Q: The target is a DUF2811 domain-containing protein from Leptolyngbyaceae, possibly just one domain of it: MITTSISTIVEVKEPLHSALQRFLDTHSDWDQDRLLNAALSLFLLQNSQTREPDAARIYLDSIFKHPAEDL

The starting binder is a nanobody: QVQLVESGGGLVQAGGSLRLSCAASGRTSSIKIVGWFRQAPGKERESVAAILWDLGVTHYADSVKGRFTISRDNSKNTVYLQMNSLKPEDTAVYYCAALLELTIKSPIEFDYWGQGTQVTVSS

The two are predicted to dock like this:
């Protein structure tokens, strides 16, 4: 089964959110979803005691430029 | 401290196949990702495929999905790019590159690069 997306609500500290907005404004190949999935997958790969092939796949997909991911 | 050598490039007719090899030497136990990139004249270098060394998870650019396959030989520190159904648009110098630490830099910067191997696809 291919993964689907889950929507969730998180609180982000205001100074970090401001830095995120400035980054996204100047890096058009990134969006919030791509950035958060890249960061979460990397964190899990670096800290999980078990193999995480789905996180690895998401990580690998997220670090390369995808000018048209909806294609 | 890692050396990468590509081989297997050449001239081939459209619809044909080639297999590229990337032989790694040196501190190969530190490699986390090996990627294949290509650069056509006058264009920016672009990613083609990548493999995560330990888990064998792969990634492909949309333009090559279904035609190219990246794989590794566990015993030889070698990564392959099998290129099938080649098109003239695939003409480029192909580079392999190694990343020694997982990162999410933008743009991602691989640590070591091979010298490249030419692939030319004639119509």
């Amino acid at each position: 089964m291919i993964t689907t997306s889950i929507s969730t609500i998180v609180e982000v500290k205001e100074p970090l959110h401001s830095a995120l907005q400035r980054f996204l404004d100047t890096h058009s190949d990134w969006d919030q979803d791509r950035l958060l999935n890249a960061a979460l997958s990397l964190f899990l790969l670096q800290n999980s005691q078990t193999r995480e092939p789905d996180a690895a796949r998401i990580y690998l997909d997220s670090i390369f430029k995808h000018p048209a991911e909806d294609l | 401290q890692v050396q990468l050598v590509e081989s297997g490039g050449g001239l081939v007719q459209a619809g044909g196949s080639l297999r590229l090899s990337c032989a790694a030497s040196g501190r190969t136990s530190s490699i986390k990702i090996v990627g294949w990139f290509r650069q056509a004249p006058g264009k920016e270098r672009e990613s083609v495929a990548a493999i995560l060394w330990d888990l064998g998870v792969t990634h492909y650019a949309d333009s090559v999905k279904g035609r190219f396959t990246i794989s590794r030989d566990n015993s030889k520190n070698t990564v392959y790019l099998q290129m099938n159904s080649l098109k003239p648009e695939d003409t480029a110098v192909y580079y392999c590159a190694a990343l020694l630490e997982l990162t999410i830099k933008s743009p991602i910067e691989f640590d070591y690069w091979g010298q490249g191997t030419q692939v030319t696809v004639s119509s």

Where do they meet?

A: All structures and outcomes here are predictions, and none has been checked by experiment. Numbering runs sequentially along each chain. The binder's CDR3 covers a largely hydrophobic patch including target W30, A38, L42, Y59 and I63. CDR2 meets target R51, A56, R57, L60 and D61, while both loops and the framework surround target F64.

Q: Take I104F first. In CDR3, I104 rests against target A38, A39, L42 and Y59. Which is predicted to bind more strongly, the variant or the starting design?

A: The starting design, which remains the current lead. Phenylalanine reaches the same residues, so its broad ring probably fits this helical surface less well than a branched side chain.

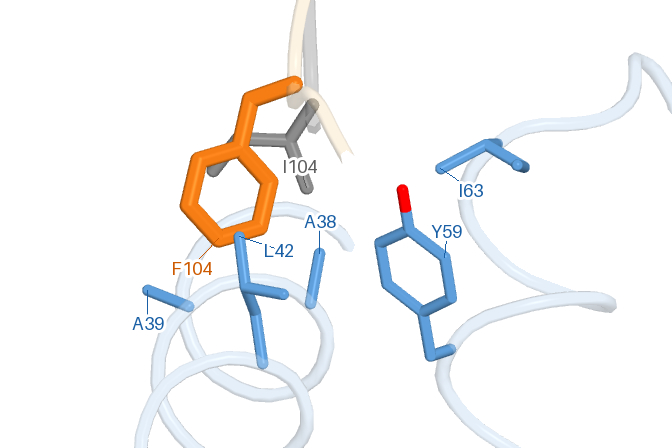
I104F beside target A38, A39, L42 and Y59, with the old side chain gray, the new one orange and target residues blue. Throughout, dashed lines are the polar contacts of just the one model drawn; only those that persist from model to model count as bonds in the text.

Q: I108, also in CDR3, touches target I63. How would you characterise I108Y?

A: Predicted binding is impaired. Tyrosine finds no lasting partner, and binder S106 loses its hold on target W30, despite some new contacts outside CDR3. The larger side chain may displace the loop.

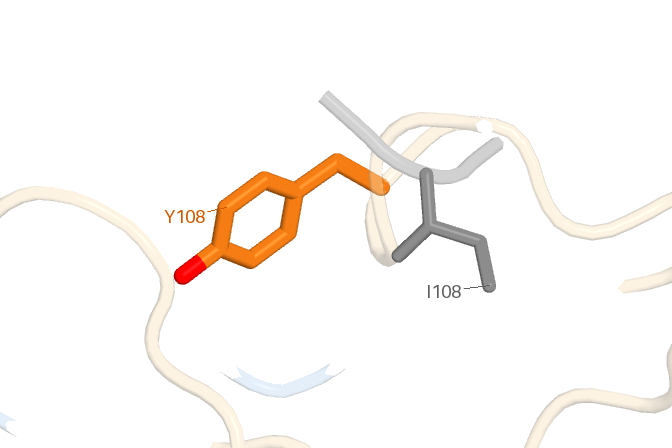
I108Y, with the old binder laid onto the new pose and no target residue near enough to draw.

Q: I108G removes the side chain touching target I63. Is it correct to say it outperforms the current lead?

A: No, it is expected to underperform. Glycine makes no stable contact, and binder L102 leaves target L42 and L45, though it gains a backbone hydrogen bond to target Q46. Position 108 seems to need a medium-sized hydrophobic group.

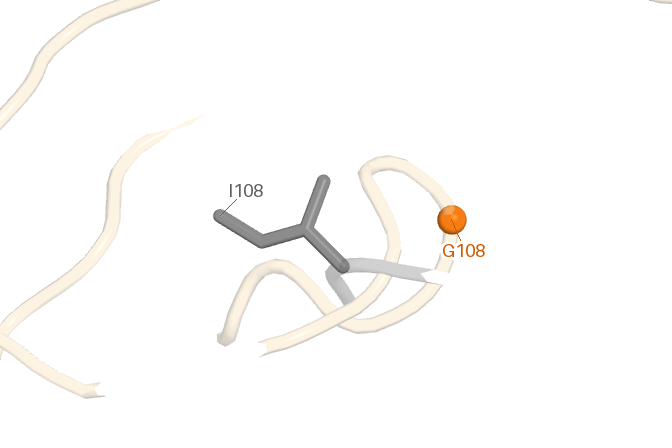
I108G, with the old binder superimposed on the new pose and no target residue in drawing range.

Q: T103 in CDR3 makes a backbone hydrogen bond to target Y59. Does T103F compromise binding?

A: No, it matches the current lead in the predictions. The bond survives, as a backbone interaction can, and the ring finds no additional partner. Threonine stays.

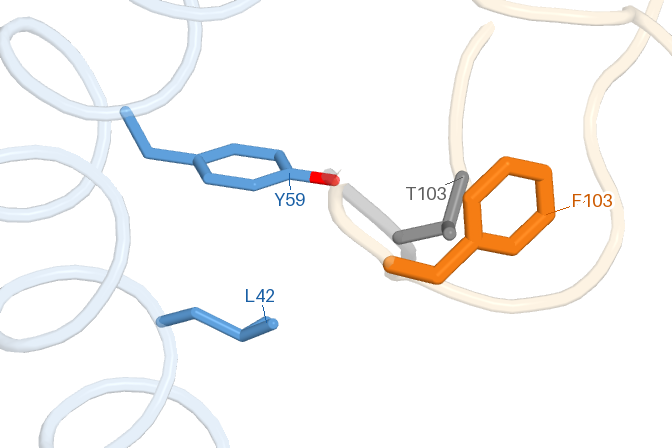
T103F with target L42 and Y59.

Q: T58 in CDR2 only grazes target L60. Is T58G tolerated without loss of affinity?

A: Yes, computed affinity is about unchanged, and the mutation is not kept. Glycine is just as marginal to target L60, suggesting that the threonine side chain contributes little.

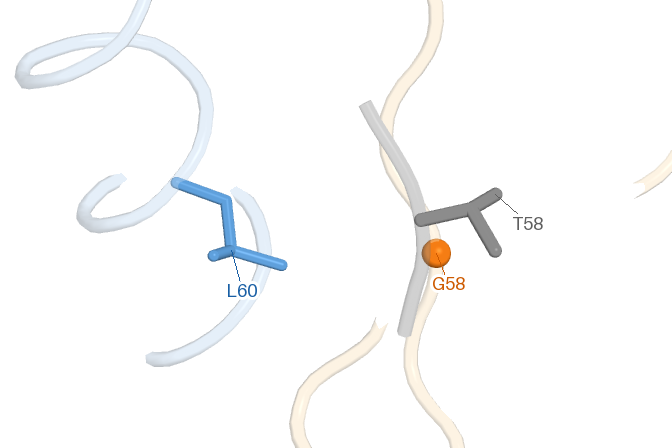
T58G beside target L60.

Q: S106 in CDR3 lies against target W30 and hydrogen-bonds to it. How does S106P rank against the current lead?

A: The lead is predicted to bind more strongly. Proline touches target F23 and W30 but gives up the hydrogen bond. That loss, or proline's constraint on the backbone, may outweigh the added contact.

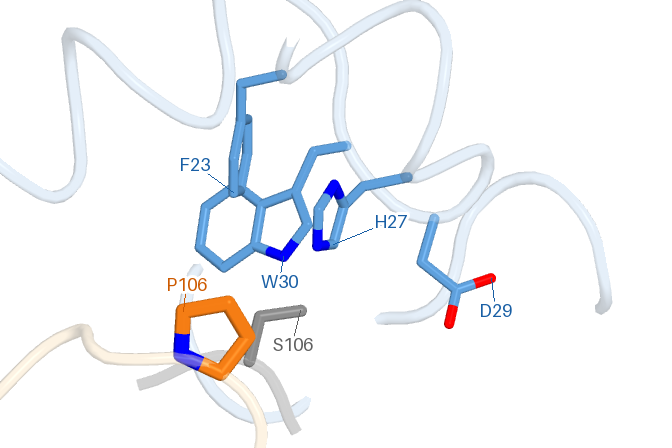
S106P with target F23, H27, D29 and W30.

Q: H59 in CDR2 contacts target L60 and F64 and hydrogen-bonds to target D61. What is the outcome of H59V?

A: Modelled binding is essentially unchanged, so histidine stays. Valine touches all three without that bond. The pose shifts and binder S47 gains a hydrogen bond to the backbone of target F64, which may compensate.

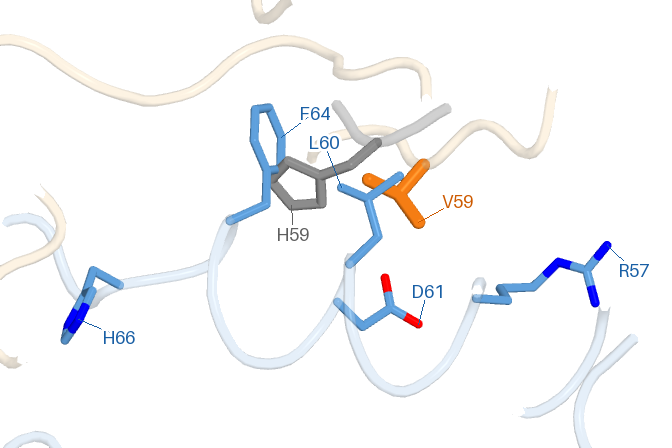
H59V among target R57, L60, D61 and F64.

Q: Back to binder T103 and its backbone bond to target Y59. Is it fair to say T103D beats the current lead?

A: No, predicted performance is on par. Aspartate keeps the bond and forms no salt bridge, so its charge probably faces solvent.

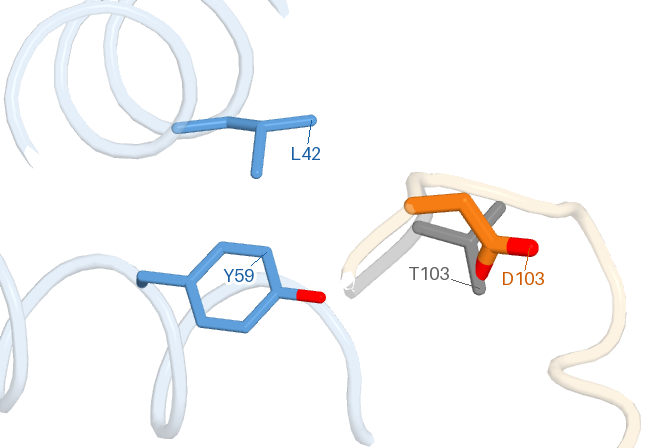
T103D near target L42 and Y59.

Q: L100 in CDR3 has no consistent contact with the target. Does L100V weaken binding?

A: No, it is expected to match the current lead, which stands. Valine also stays clear of the target, and the contacts gained and lost elsewhere in the loop apparently balance out.

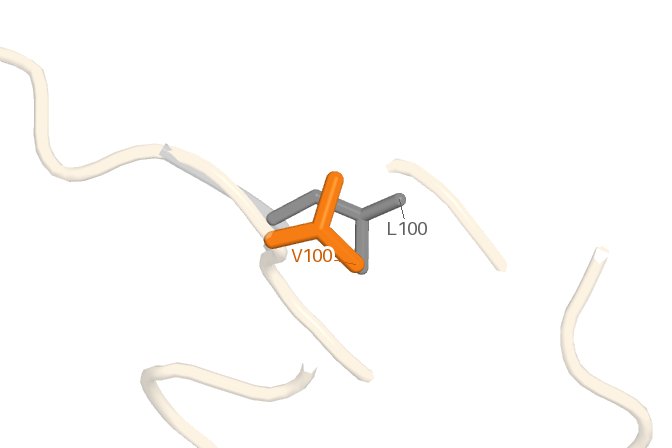
L100V, with no target residue close enough to show.

Q: S106F replaces the serine that hydrogen-bonds to target W30. Is it tolerated?

A: Yes, with predicted affinity about the same, so serine remains. Phenylalanine loses the bond but lies against target W30 and I63. Broad hydrophobic contact may repay the loss in a way proline does not.

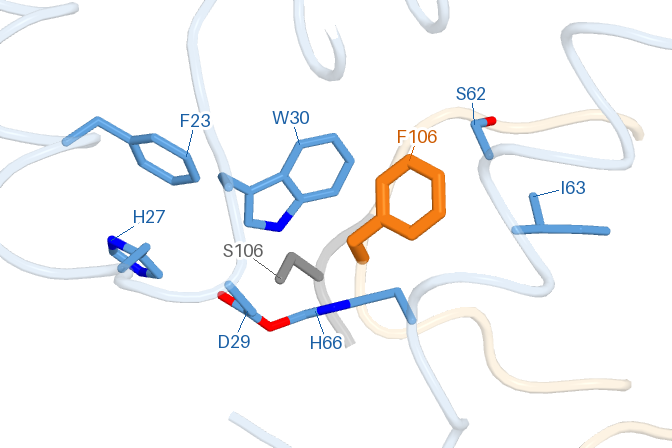
S106F with target residues including F23, W30 and I63.

Q: Rank T103V against the current lead, where threonine bonds through its backbone to target Y59. Which binds more strongly?

A: The variant is predicted to be stronger and becomes the current lead. The backbone bond persists, binder I104 trades target Y59 for W30, and binder H59 settles against target D61, while contacts with target L45 and I63 fade. The same I104 exchange accompanies T103F and T103D, so the contacts do not clearly explain the gain. Perhaps a nonpolar side chain of threonine's shape suits the loop.

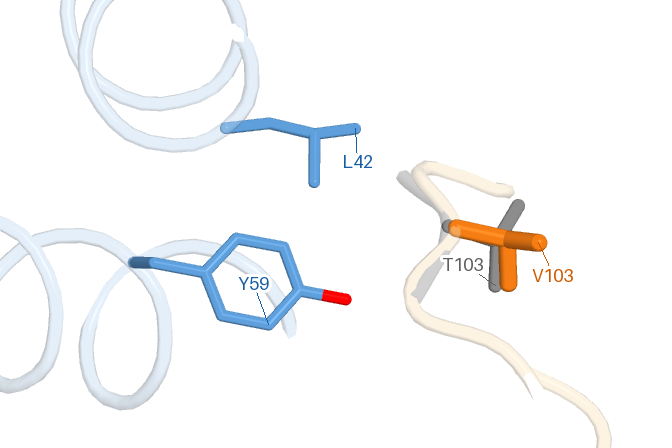
T103V beside target L42 and Y59.

Q: With V103 in place, how would you describe T58L, where threonine just brushes target L60?

A: Computed binding is about unchanged, and leucine is not adopted. It only skims target R57 and L60. Together with the glycine result, this suggests a peripheral position.

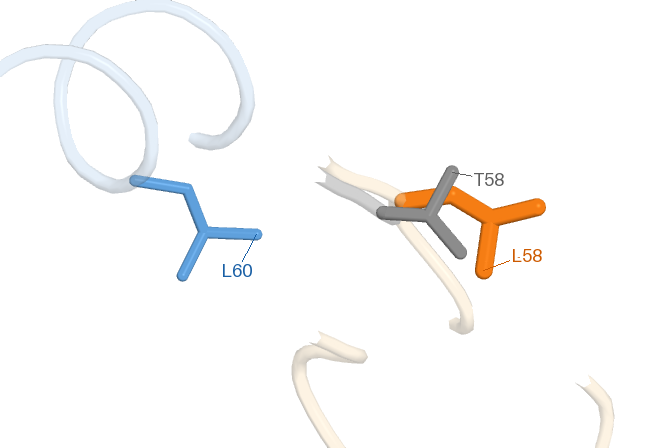
T58L next to target L60.

Q: F110 in CDR3 sits against target F64. Is it correct that F110Y outperforms the current lead?

A: No, it underperforms in the predictions. Tyrosine holds no lasting contact, binder F37 also loses target F64, and binder L102 loses target L42. The added hydroxyl may be hard to accommodate in this hydrophobic cluster.

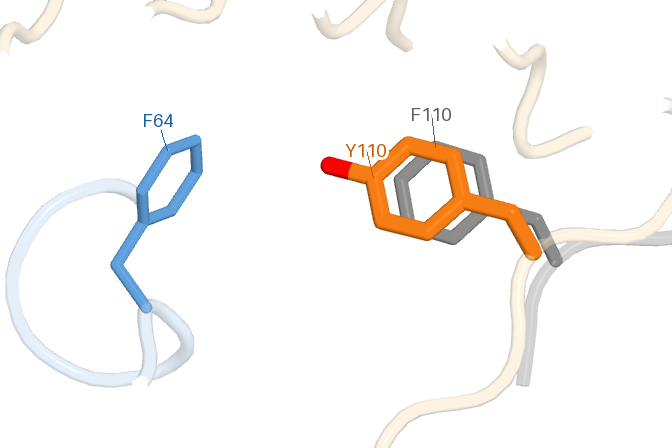
F110Y with target F64.

Q: L52 in CDR2 lies at the fringe of target A56, Y59 and L60. Does L52M compromise binding?

A: No, modelled binding matches the current lead, so leucine stays. Methionine makes fuller contact with all three, but the cost of ordering its flexible chain may cancel the benefit.

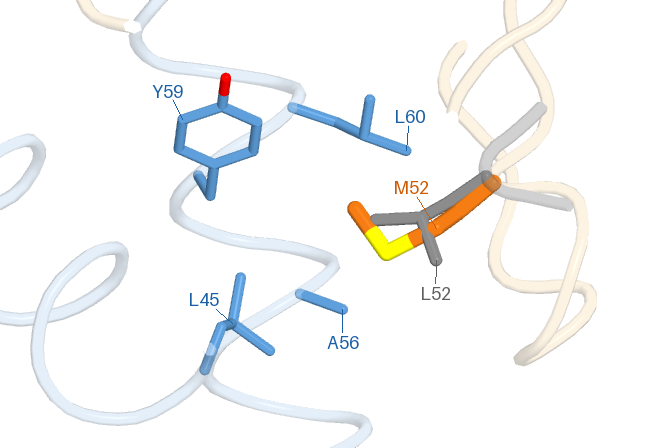
L52M among target L45, A56, Y59 and L60.

Q: Binder H59 now touches target L60, D61 and F64, still hydrogen-bonding to D61. Is H59F tolerated without loss of affinity?

A: Yes, expected affinity is about the same, and histidine is retained. Phenylalanine keeps those neighbours without the bond. As valine does likewise, covering this surface seems to matter more than bonding to it.

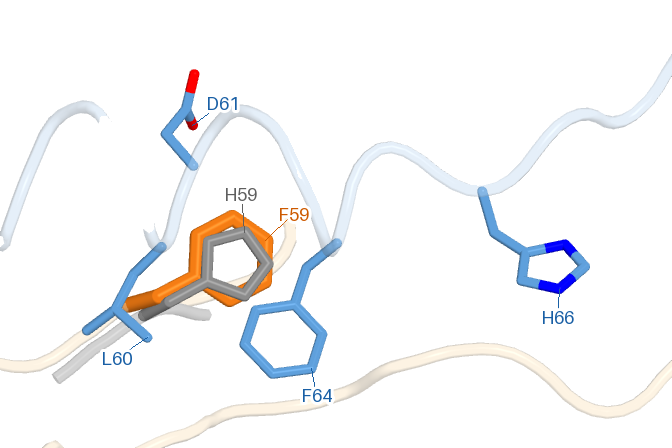
H59F with target L60, D61, F64 and H66.

Q: L55 in CDR2 leans on target R51. Which binds more strongly, L55Y or the current lead?

A: The variant appears stronger in the predictions, so Y55 joins V103 in the lead. Tyrosine spreads across target L45, R51, E52, P53 and A56 and hydrogen-bonds to the backbone of E52. Its ring probably fills surface that leucine leaves uncovered, at a site that also accepts a polar group.

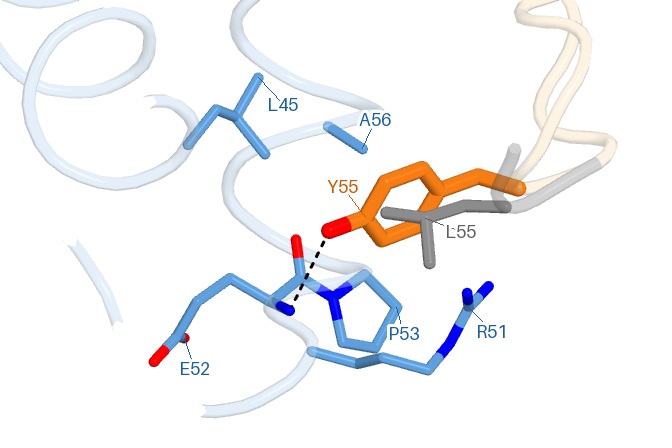
L55Y with target L45, R51, E52, P53 and A56.

Q: Binder S106 still touches and hydrogen-bonds to target W30. Characterise the outcome of S106M.

A: Predicted binding is impaired. Methionine keeps the contact but loses the bond and, unlike phenylalanine, does not engage target I63. It apparently offers too little in return.

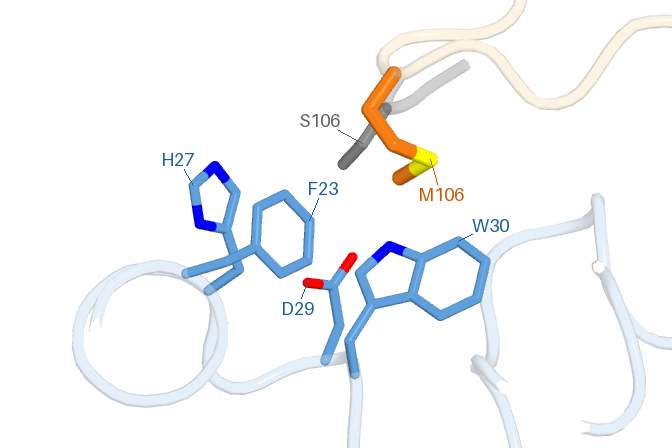
S106M near target F23, H27, D29 and W30.

Q: In the current lead, I108 makes only glancing contact with target I63. Is it correct to say I108L outperforms it?

A: Yes, it is predicted to bind better and is carried forward. Leucine rests against both target I63 and F64. It is the same size as isoleucine, so branching farther from the backbone probably gives the better fit.

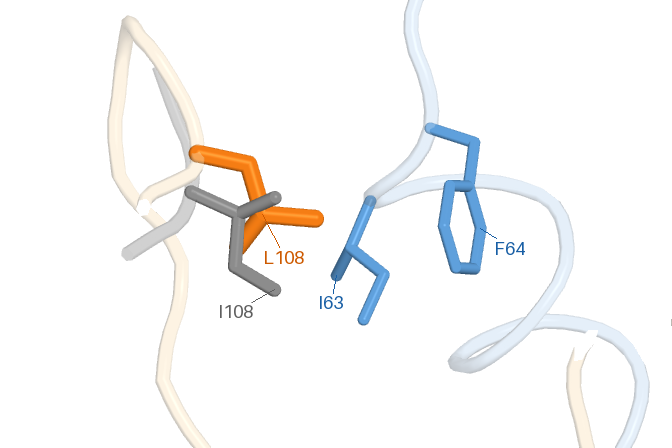
I108L beside target I63 and F64.

Q: Which design is best overall?

A: T103V/L55Y/I108L, which is predicted to bind far better than the starting design and has a confidently modelled interface. Its sequence is: QVQLVESGGGLVQAGGSLRLSCAASGRTSSIKIVGWFRQAPGKERESVAAILWDYGVTHYADSVKGRFTISRDNSKNTVYLQMNSLKPEDTAVYYCAALLELVIKSPLEFDYWGQGTQVTVSS

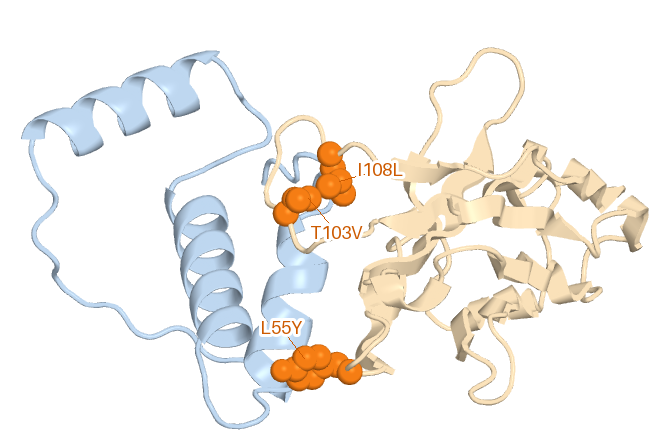
The final complex, with the target pale blue, the binder pale orange and the side chains of T103V/L55Y/I108L as orange spheres.

Q: What does this target want from a binder?

A: The predictions favor closely fitted hydrophobic contact. Binder F37, S47, A50, H59, L108 and F110 enclose target F64. Binder L102 and I104 cover the patch around target L42, while I33, L52 and V57 line the helix carrying target A56 and L60.

Among the binder side chains tried, they favor tyrosine at 55 to span the target surface around R51, valine at 103 with its backbone bond to target Y59, isoleucine at 104, leucine at 108 and phenylalanine at 110. At 106, serine supplies a hydrogen bond to target W30, though phenylalanine does about as well. Positions 52, 58, 59 and 100 accept the mutations tried without predicted benefit.

The changes to avoid are phenylalanine at 104, tyrosine or glycine at 108, tyrosine at 110, and proline or methionine at 106. Extra bulk seems useful where there is uncovered surface to reach, while in the hydrophobic parts of CDR3 the predictions favor refining shape at about the same size.